# Nanobody mutants against a DUF3658 domain-containing protein

The target was a DUF3658 domain-containing protein from Gammaproteobacteria.

Target sequence: MDDEPKFDPPLTPEQQAQASALSDSELTEIDEAILRNTDTNWRKVARVVGSTMLNLEGKHKGLPDVFYAQRIKSLVKGGLLVSQGNLNRMRQSEVKRLKIENDKTS

Starting nanobody, numbered sequentially along the chain: QVQLQESGGGLVQAGGSLRLSCAASGNIGRILMMGWYRQAPGKERELVASIFRSGFIFYADSVKGRFTISRDNAKNTVYLQMNSLKPEDTAVYYCAAYELRRSADPNVFGPYNIYWGQGTQVTVSS

Predicted complex (target, then binder):
Amino acid sequence: MDDEPKFDPPLTPEQQAQASALSDSELTEIDEAILRNTDTNWRKVARVVGSTMLNLEGKHKGLPDVFYAQRIKSLVKGGLLVSQGNLNRMRQSEVKRLKIENDKTS
Amino acid sequence: QVQLQESGGGLVQAGGSLRLSCAASGNIGRILMMGWYRQAPGKERELVASIFRSGFIFYADSVKGRFTISRDNAKNTVYLQMNSLKPEDTAVYYCAAYELRRSADPNVFGPYNIYWGQGTQVTVSS
Repeated sequence: MDDEPKFDPPLTPEQQAQASALSDSELTEIDEAILRNTDTNWRKVARVVGSTMLNLEGKHKGLPDVFYAQRIKSLVKGGLLVSQGNLNRMRQSEVKRLKIENDKTS
Repeated sequence: QVQLQESGGGLVQAGGSLRLSCAASGNIGRILMMGWYRQAPGKERELVASIFRSGFIFYADSVKGRFTISRDNAKNTVYLQMNSLKPEDTAVYYCAAYELRRSADPNVFGPYNIYWGQGTQVTVSS
């Protein structure tokens, strides 16, 4: 194994202040956008994040990709997504919506 | 802090319909999303449908076009209308409510707190 894997960087103080100022309505809009960009098949977290930021069309300027990765961790912990890989590294982890029929090979 | 009461399950023949209800009570002001999950014997619990406070709705592919989730805000109740039922829809159906949690650290948004109902059995005979 190579050197210690790098984790996604933390939010800067300015970014954290912006994130902390988000209303519940804004957070649910963001979480909804994330879910719209997920699939019942595995998808890289980095891809979900990038697609989500694009779909939001700059509504939350100043919030970095790692903020959205943090929201994805919350969605996984809350049971809205399942994950594999290390969620602290968005390029080395994947998520999907809970599968109902597609978890079975037939 | 939140109580969910489910009703409407039962036995029905394939092709039939059922309507599930989930009434929410308690401190519901921070409930941002409610949904229905199901669990068949020997399987993991799976999302069926959800409705956000904003009105955004999600359906699992297997139920699209057959199931409809709706909400009556005056009664704080979410419904799942299940039409064209199939034997593979047989499961215990659970209502879930997601409360957006803000942690004691103002710089960290916590995960959703999840509240579950007790479940209601839906059995679809062939």

All structures were computed, and every change in binding reflects how a structure prediction model scored the interface, with nothing measured.

## 1. F52L/F58M

In the binder's CDR2, F52 lay against target E32 and L35, and F58 against target R97. The mutant ranked about level with its parent, the starting nanobody, which was kept. Both new side chains held the same partners, and binder R53 gained a hydrogen bond to target T28. Nonaromatic hydrophobic groups apparently served as well as the rings.

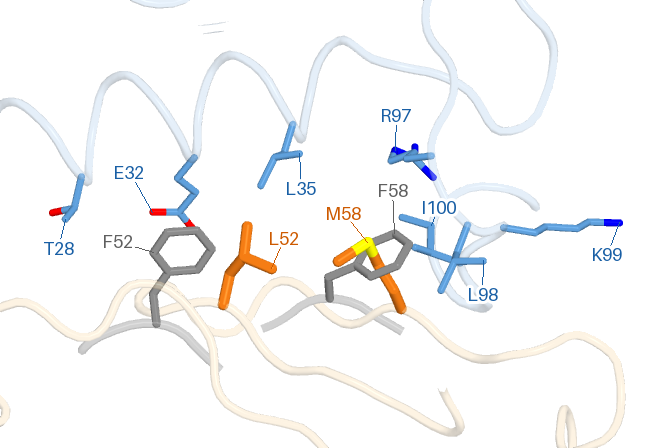
F52L/F58M near target E32, L35 and R97, with old side chains gray, new ones orange and target residues blue. These views use one predicted model apiece and draw its polar contacts as dashes; only those that persist from model to model count as bonds in the text.

## 2. F56Y/N107S

Binder F56 in CDR2 rested on target R36, while N107 in CDR3 only grazed target Q16. The prediction hardly moved, and the parent stayed. Y56 kept R36 and also reached target E32, S107 remained peripheral, and binder Y112 stopped packing against target D31. Tyrosine preserves the ring, which probably made it easy to accommodate.

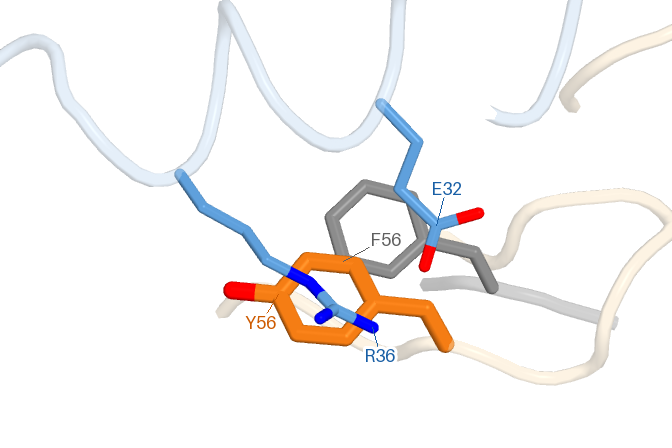
F56Y with target E32 and R36.

## 3. F58D/G110T

Binder F58 leaned on target R97, and G110 in CDR3 brushed target R71 and S74. The score was essentially unchanged, so neither swap was adopted. D58 formed a salt bridge with R97 and the T110 backbone hydrogen-bonded to R71 and S74, while binder F109 lost target A19. The new polar contacts may merely have offset lost packing.

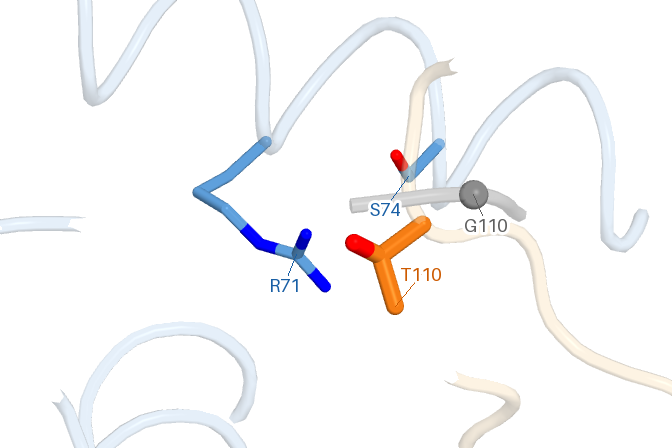
G110T beside target R71 and S74.

## 4. S54G/G110V

Binder S54 in CDR2 hydrogen-bonded to target E32, and G110 sat at the edge of target R71 and S74. This mutant came out ahead in the prediction and became the parent. The backbones of G54 and binder F56 now bonded to E32, while V110 only skimmed S74. Binder F109 traded target A19 for K73, and binder M33 lost target L80. Glycine may have let the loop offer its backbone to the carboxylate, though the two swaps were not separated.

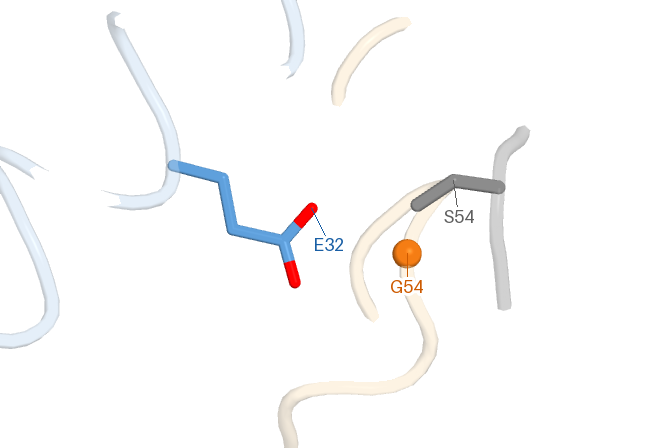
S54G next to target E32.

## 5. F52L/V108G

Binder F52 covered target E32 and L35, whereas V108 in CDR3 had no consistent partner. The pair ranked worse and was dropped. L52 kept both contacts, and G108 lightly touched target Q16 and R71. The binder's V110 backbone gained a bond to R71, but F56 lost its bond to E32, and R102 and P111 came off target L27 and K77. Since F52L had been tolerated in mutant 1, a CDR3 loosened by glycine seemed the likelier cause.

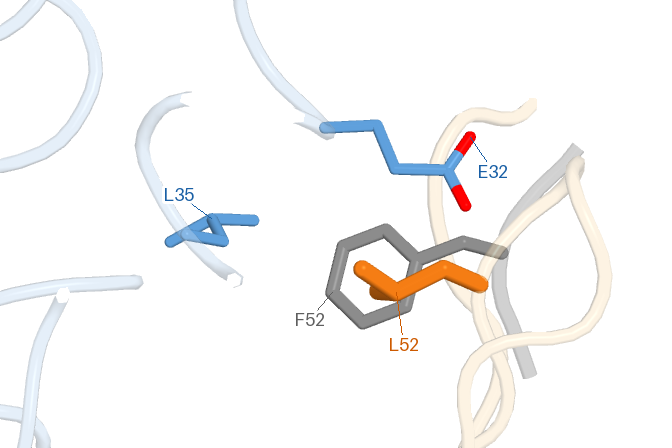
F52L with target E32 and L35.

## 6. I57T/N107S

Binder I57 in CDR2 made no lasting target contact. N107, in this parent, lay against target L11 and hydrogen-bonded to its backbone and to target Q70. The mutant was far inferior by the score and was discarded. T57 found no partner, S107 barely reached Q70, and the binder's F56 backbone let go of target E32. The shorter serine may have cost an anchor, or threonine may have unsettled CDR2.

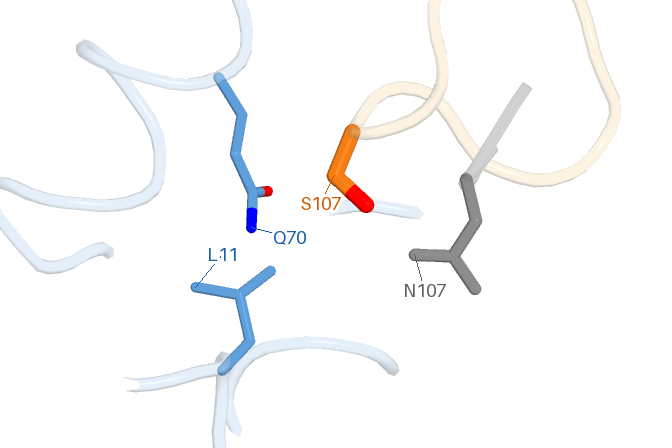
N107S near target L11 and Q70, with the old binder laid onto the new pose.

## 7. F56D/Y98Q

Binder F56 packed against target E32 and R36 and bonded to E32 through its backbone. Y98 in CDR3 rested on target L80. These swaps fell far behind in the prediction and were not kept. No reliable binding geometry emerged. Aspartate could have repelled E32, and glutamine would offer L80 much less nonpolar surface than a ring.

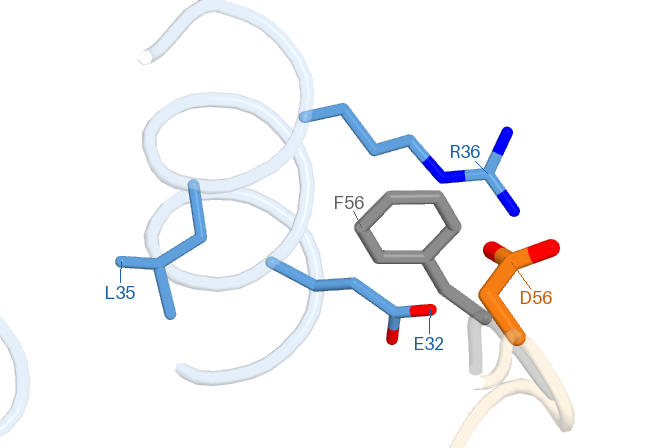
F56D superimposed on the parent's pose, near target E32, L35 and R36.

## 8. Y98I/L100K

In the binder's CDR3, Y98 contacted target L80, and L100 lay across target D24, L27 and T28. The mutant ranked far worse, leaving the parent in place. The model could not dock it with confidence. Despite the nearby D24, lysine may have been a poor fit for a spot that includes L27, and isoleucine may have lacked tyrosine's reach.

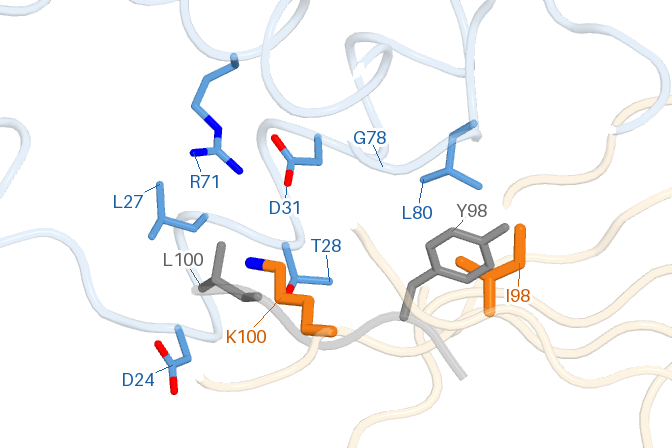
Y98I/L100K with target D24, L27, T28 and L80.

## 9. F58D/R102I

Binder F58 touched target L35 and R97. R102 in CDR3 made a salt bridge with target D24, hydrogen-bonded to the backbones of target S20 and L22, and lay along target L27. By the score this mutant was much inferior, and it was set aside. D58 paired with R97, but I102 held nothing steadily. Isoleucine can supply neither arginine's charge nor its hydrogen bonds, which probably explained much of the drop.

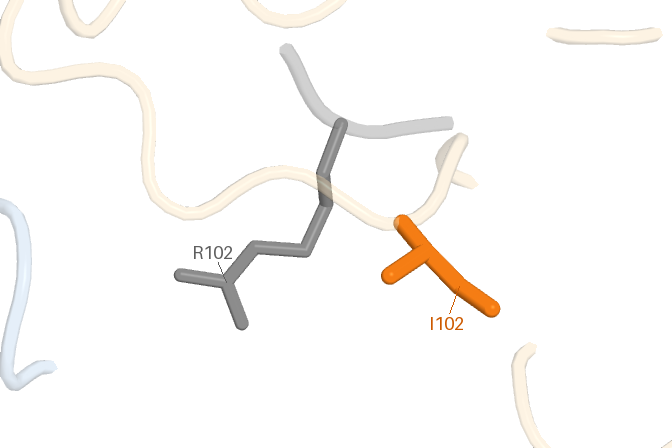
R102I, with the old binder laid onto the new pose and no target residue close enough to draw.

## 10. N107S/P111G

Binder N107 engaged target L11 and Q70, and P111 in CDR3 sat against target K77. The prediction was a near tie, and the parent stood. Both new residues lost steady contact, and binder R102 left target L27, but the binder's G55 and V110 backbones gained bonds to target E32 and R71, respectively. N107 thus looked dispensable, shifting suspicion for mutant 6 toward I57T.

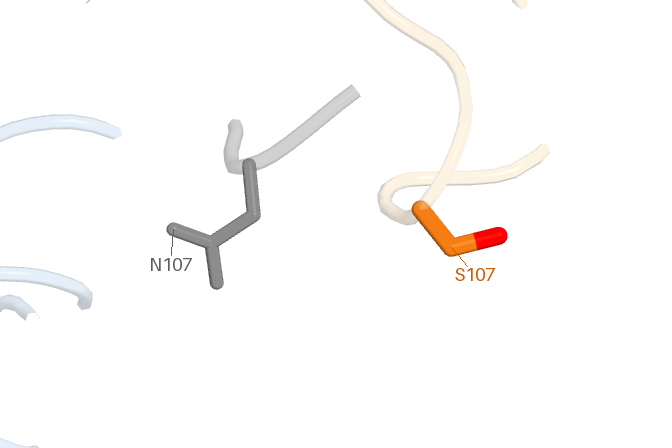
N107S, with the old binder laid onto the new pose and no target residue within drawing range.

## 11. L32D/I114V

Binder L32 in CDR1 nestled against target T28, D31 and E32, while I114 in CDR3 just reached target G78. The mutant came out far behind in the prediction and was abandoned. Its placement on the target was uncertain. An aspartate facing two target carboxylates plausibly caused repulsion, although I114V could also have contributed.

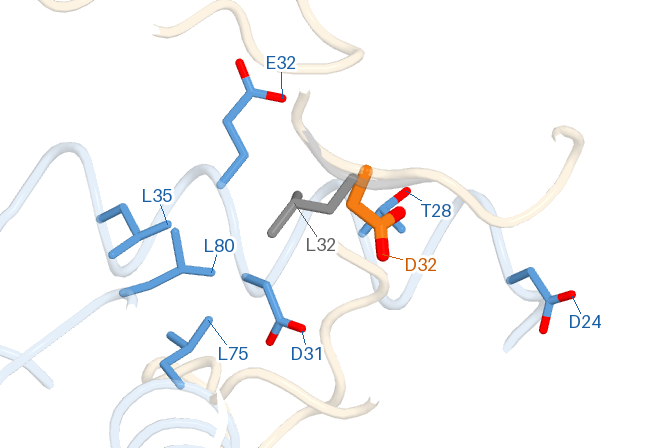
L32D superimposed on the parent's pose, among target T28, D31 and E32.

## 12. R30K/F58D

Binder R30 in CDR1 lay against target D24, and F58 against target L35 and R97. This combination ranked worse and was not carried forward. K30 scarcely touched D24, and D58 packed and formed a salt bridge with R97 but lost L35. Binder R102 and P111 slipped off target L27 and K77. The ion pair apparently could not repay the lost packing.

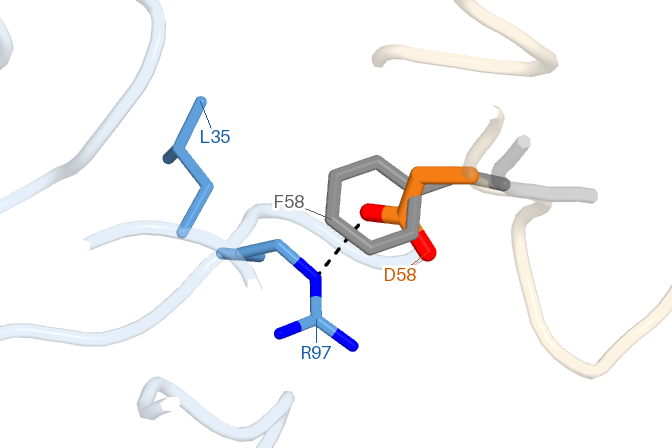
F58D with target L35 and R97.

## 13. G54V/Y98G

The binder's G54 backbone bonded to target E32, and Y98 covered target L80. The result was far inferior by the score, so the parent remained. No dependable pose was found. Valine may have crowded the CDR2 turn, while glycine removed the ring over L80 entirely. Each replacement of Y98 had now accompanied a large drop, though always with a second swap.

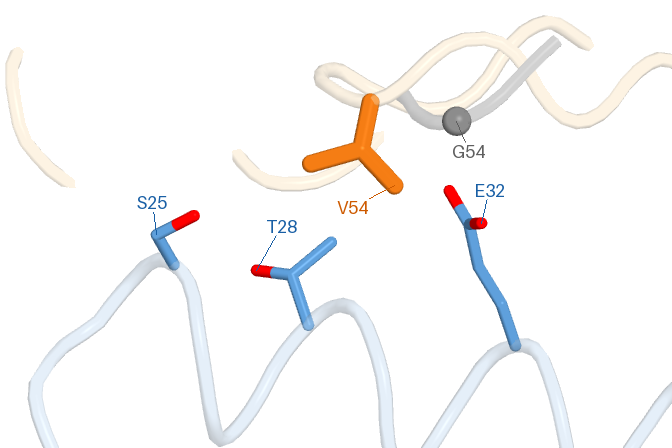
G54V near target S25, T28 and E32.

## 14. F52L/P106G

Binder F52 contacted target E32 and L35, and P106 in CDR3 rested on target Q16 and A19. The mutant ranked better and took over as parent. L52 kept its partners, and the G106 backbone hydrogen-bonded to target S20. Binder V108 settled onto target A19 and L27, and M33 regained target L80, while R30, R102 and F109 lost packing on target D24, L27 and K73, respectively. Removing proline's constraint may have let CDR3 reseat, though neither swap was tested alone.

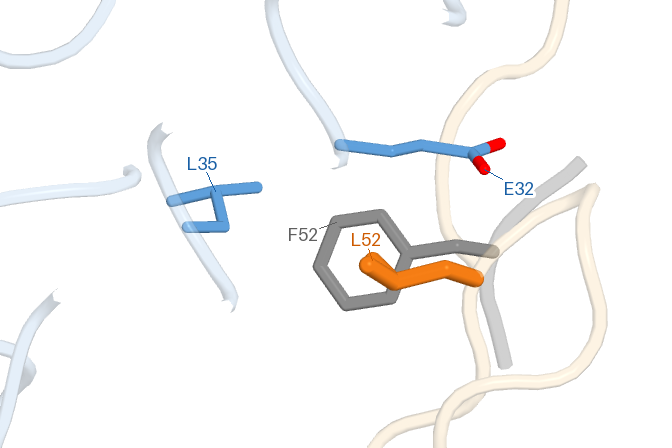
F52L against target E32 and L35.

## 15. N107F/I114S

Binder N107 now only brushed target Q16, and I114 packed against target G78. In the prediction the pair landed far behind, and it was rejected. The model settled on no convincing complex. A bulky ring might have disturbed the loop tip, or serine might have removed hydrophobic support near the base of CDR3.

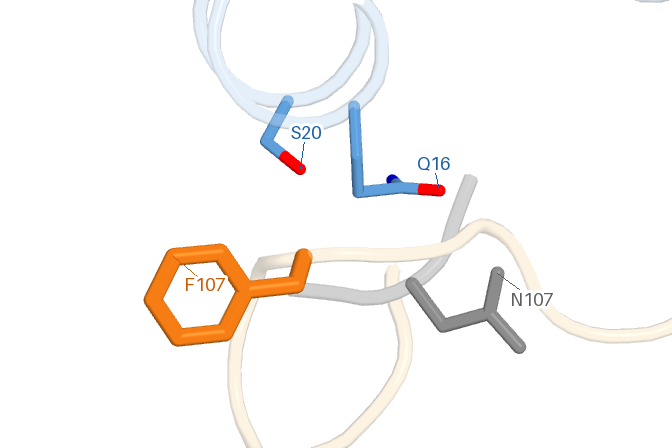
N107F near target Q16 and S20.

## 16. L52I/R53F

In the binder's CDR2, L52 lay on target E32 and L35, and R53 grazed target T28. The mutant ranked much worse and went no further. It had no trustworthy pose to inspect. Isoleucine branches closer to the backbone and may have fitted poorly, while losing arginine removed a positive charge near an acidic helix.

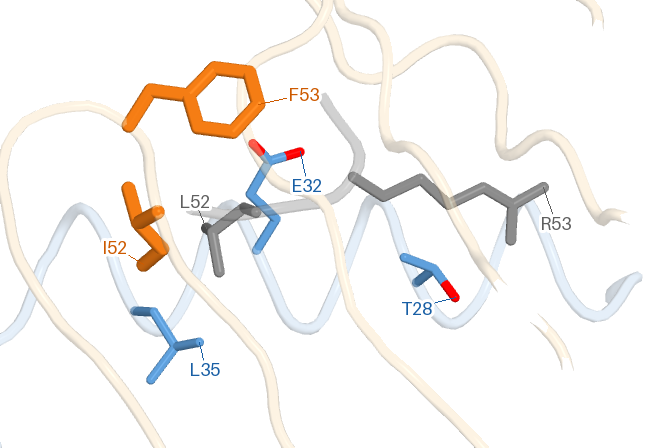
L52I/R53F with target T28, E32 and L35.

## 17. L32T/F58E

Binder L32 touched target T28, and F58 touched target R97. The score placed this mutant far below the parent, which was retained. Its docking was unresolved. Both swaps made hydrophobic contacts more polar, and, as with aspartate earlier, an acid at binder position 58 brought no evident benefit despite the nearby arginine.

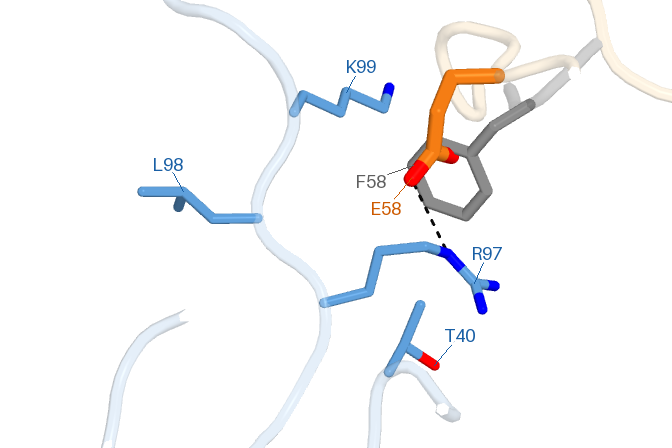
F58E near target T40, R97, L98 and K99.

## 18. F56Y/S103G

Binder F56 leaned on target R36, and S103 in CDR3 had no stable partner. The mutant proved superior by the score and became the parent. Y56 stayed on R36, and G103 made no steady contact either. Binder R30 recovered target D24, while I114 lost its packing on target G78. These contacts did not explain the gain. F56Y had been part of a level result before, so added CDR3 flexibility was one possibility.

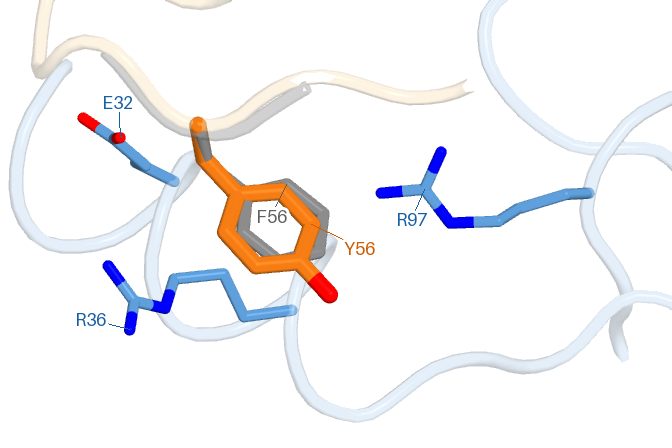
F56Y with target E32, R36 and R97.

## 19. V108G/I114V

Binder V108 packed against target A19 and L27 and bonded through its backbone to target R71, while I114 skimmed target G78. The mutant finished far behind in the prediction and was not adopted. G108 only grazed target Q16 and R71, V114 remained marginal, and binder F109 lost target L11. Losing valine's hydrophobic contact was a likely cause, consistent with mutant 5, but every mutant that altered I114 had also dropped sharply.

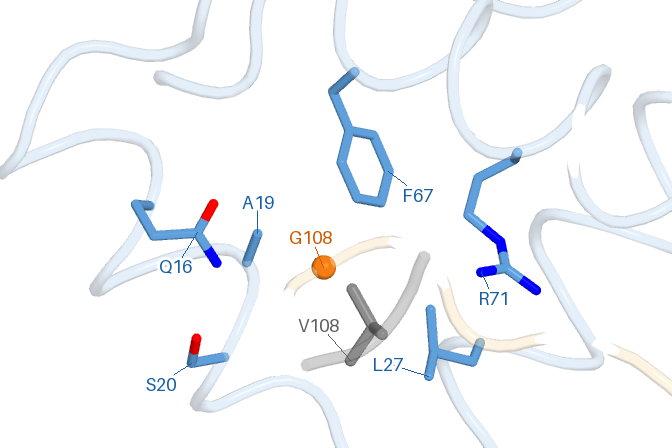
V108G near target Q16, A19, L27 and R71.

## The final design and what the target favors

The best design was mutant 18, carrying F52L/S54G/F56Y/S103G/P106G/G110V. It ranked far better than the start, with a confidently predicted interface.

Final sequence: QVQLQESGGGLVQAGGSLRLSCAASGNIGRILMMGWYRQAPGKERELVASILRGGYIFYADSVKGRFTISRDNAKNTVYLQMNSLKPEDTAVYYCAAYELRRGADGNVFVPYNIYWGQGTQVTVSS

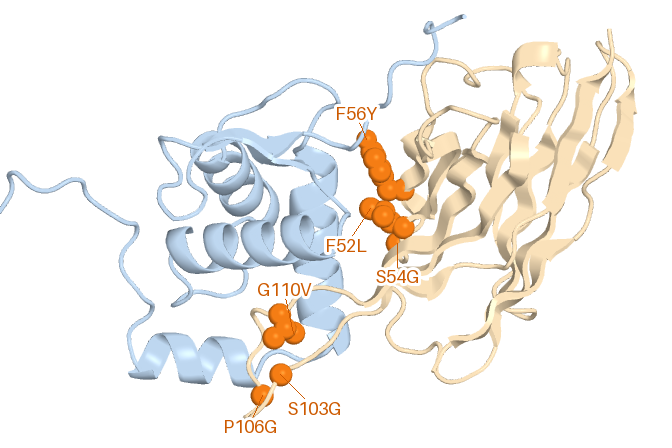
The final complex, with the target pale blue, the binder pale orange and side chains that differ from the start as orange spheres.

The predictions favored hydrophobic cover on the target's helices, mostly from CDR3. Binder Y98 and Y112 lay on target L80, with Y112 also contacting L75 and hydrogen-bonding to D31. Binder L100 and V108 covered target L27, and F109 lay against target L11, F67, Q70 and R71. Arginines at binder positions 30 and 102 formed salt bridges with target D24, and R102 also bonded to the target backbone.

Around target T28, E32 and L35, the predictions favored leucine at binder position 32, leucine or phenylalanine at 52, and a glycine at 54 whose backbone could meet E32. Binder position 56 suited an aromatic ring against target R36, and 58 a hydrophobic side chain against target R97. Framework E46 and D61 added contacts with target I100 and K99.

Glycines at binder positions 103 and 106 accompanied predicted gains, whereas glycine at 108 accompanied losses. The predictions also argued against acids at binder positions 32, 56 and 58, and against replacing Y98, L100, R102, I114 or the noncontacting I57. Because all swaps came in pairs, these single-position preferences remain inferences.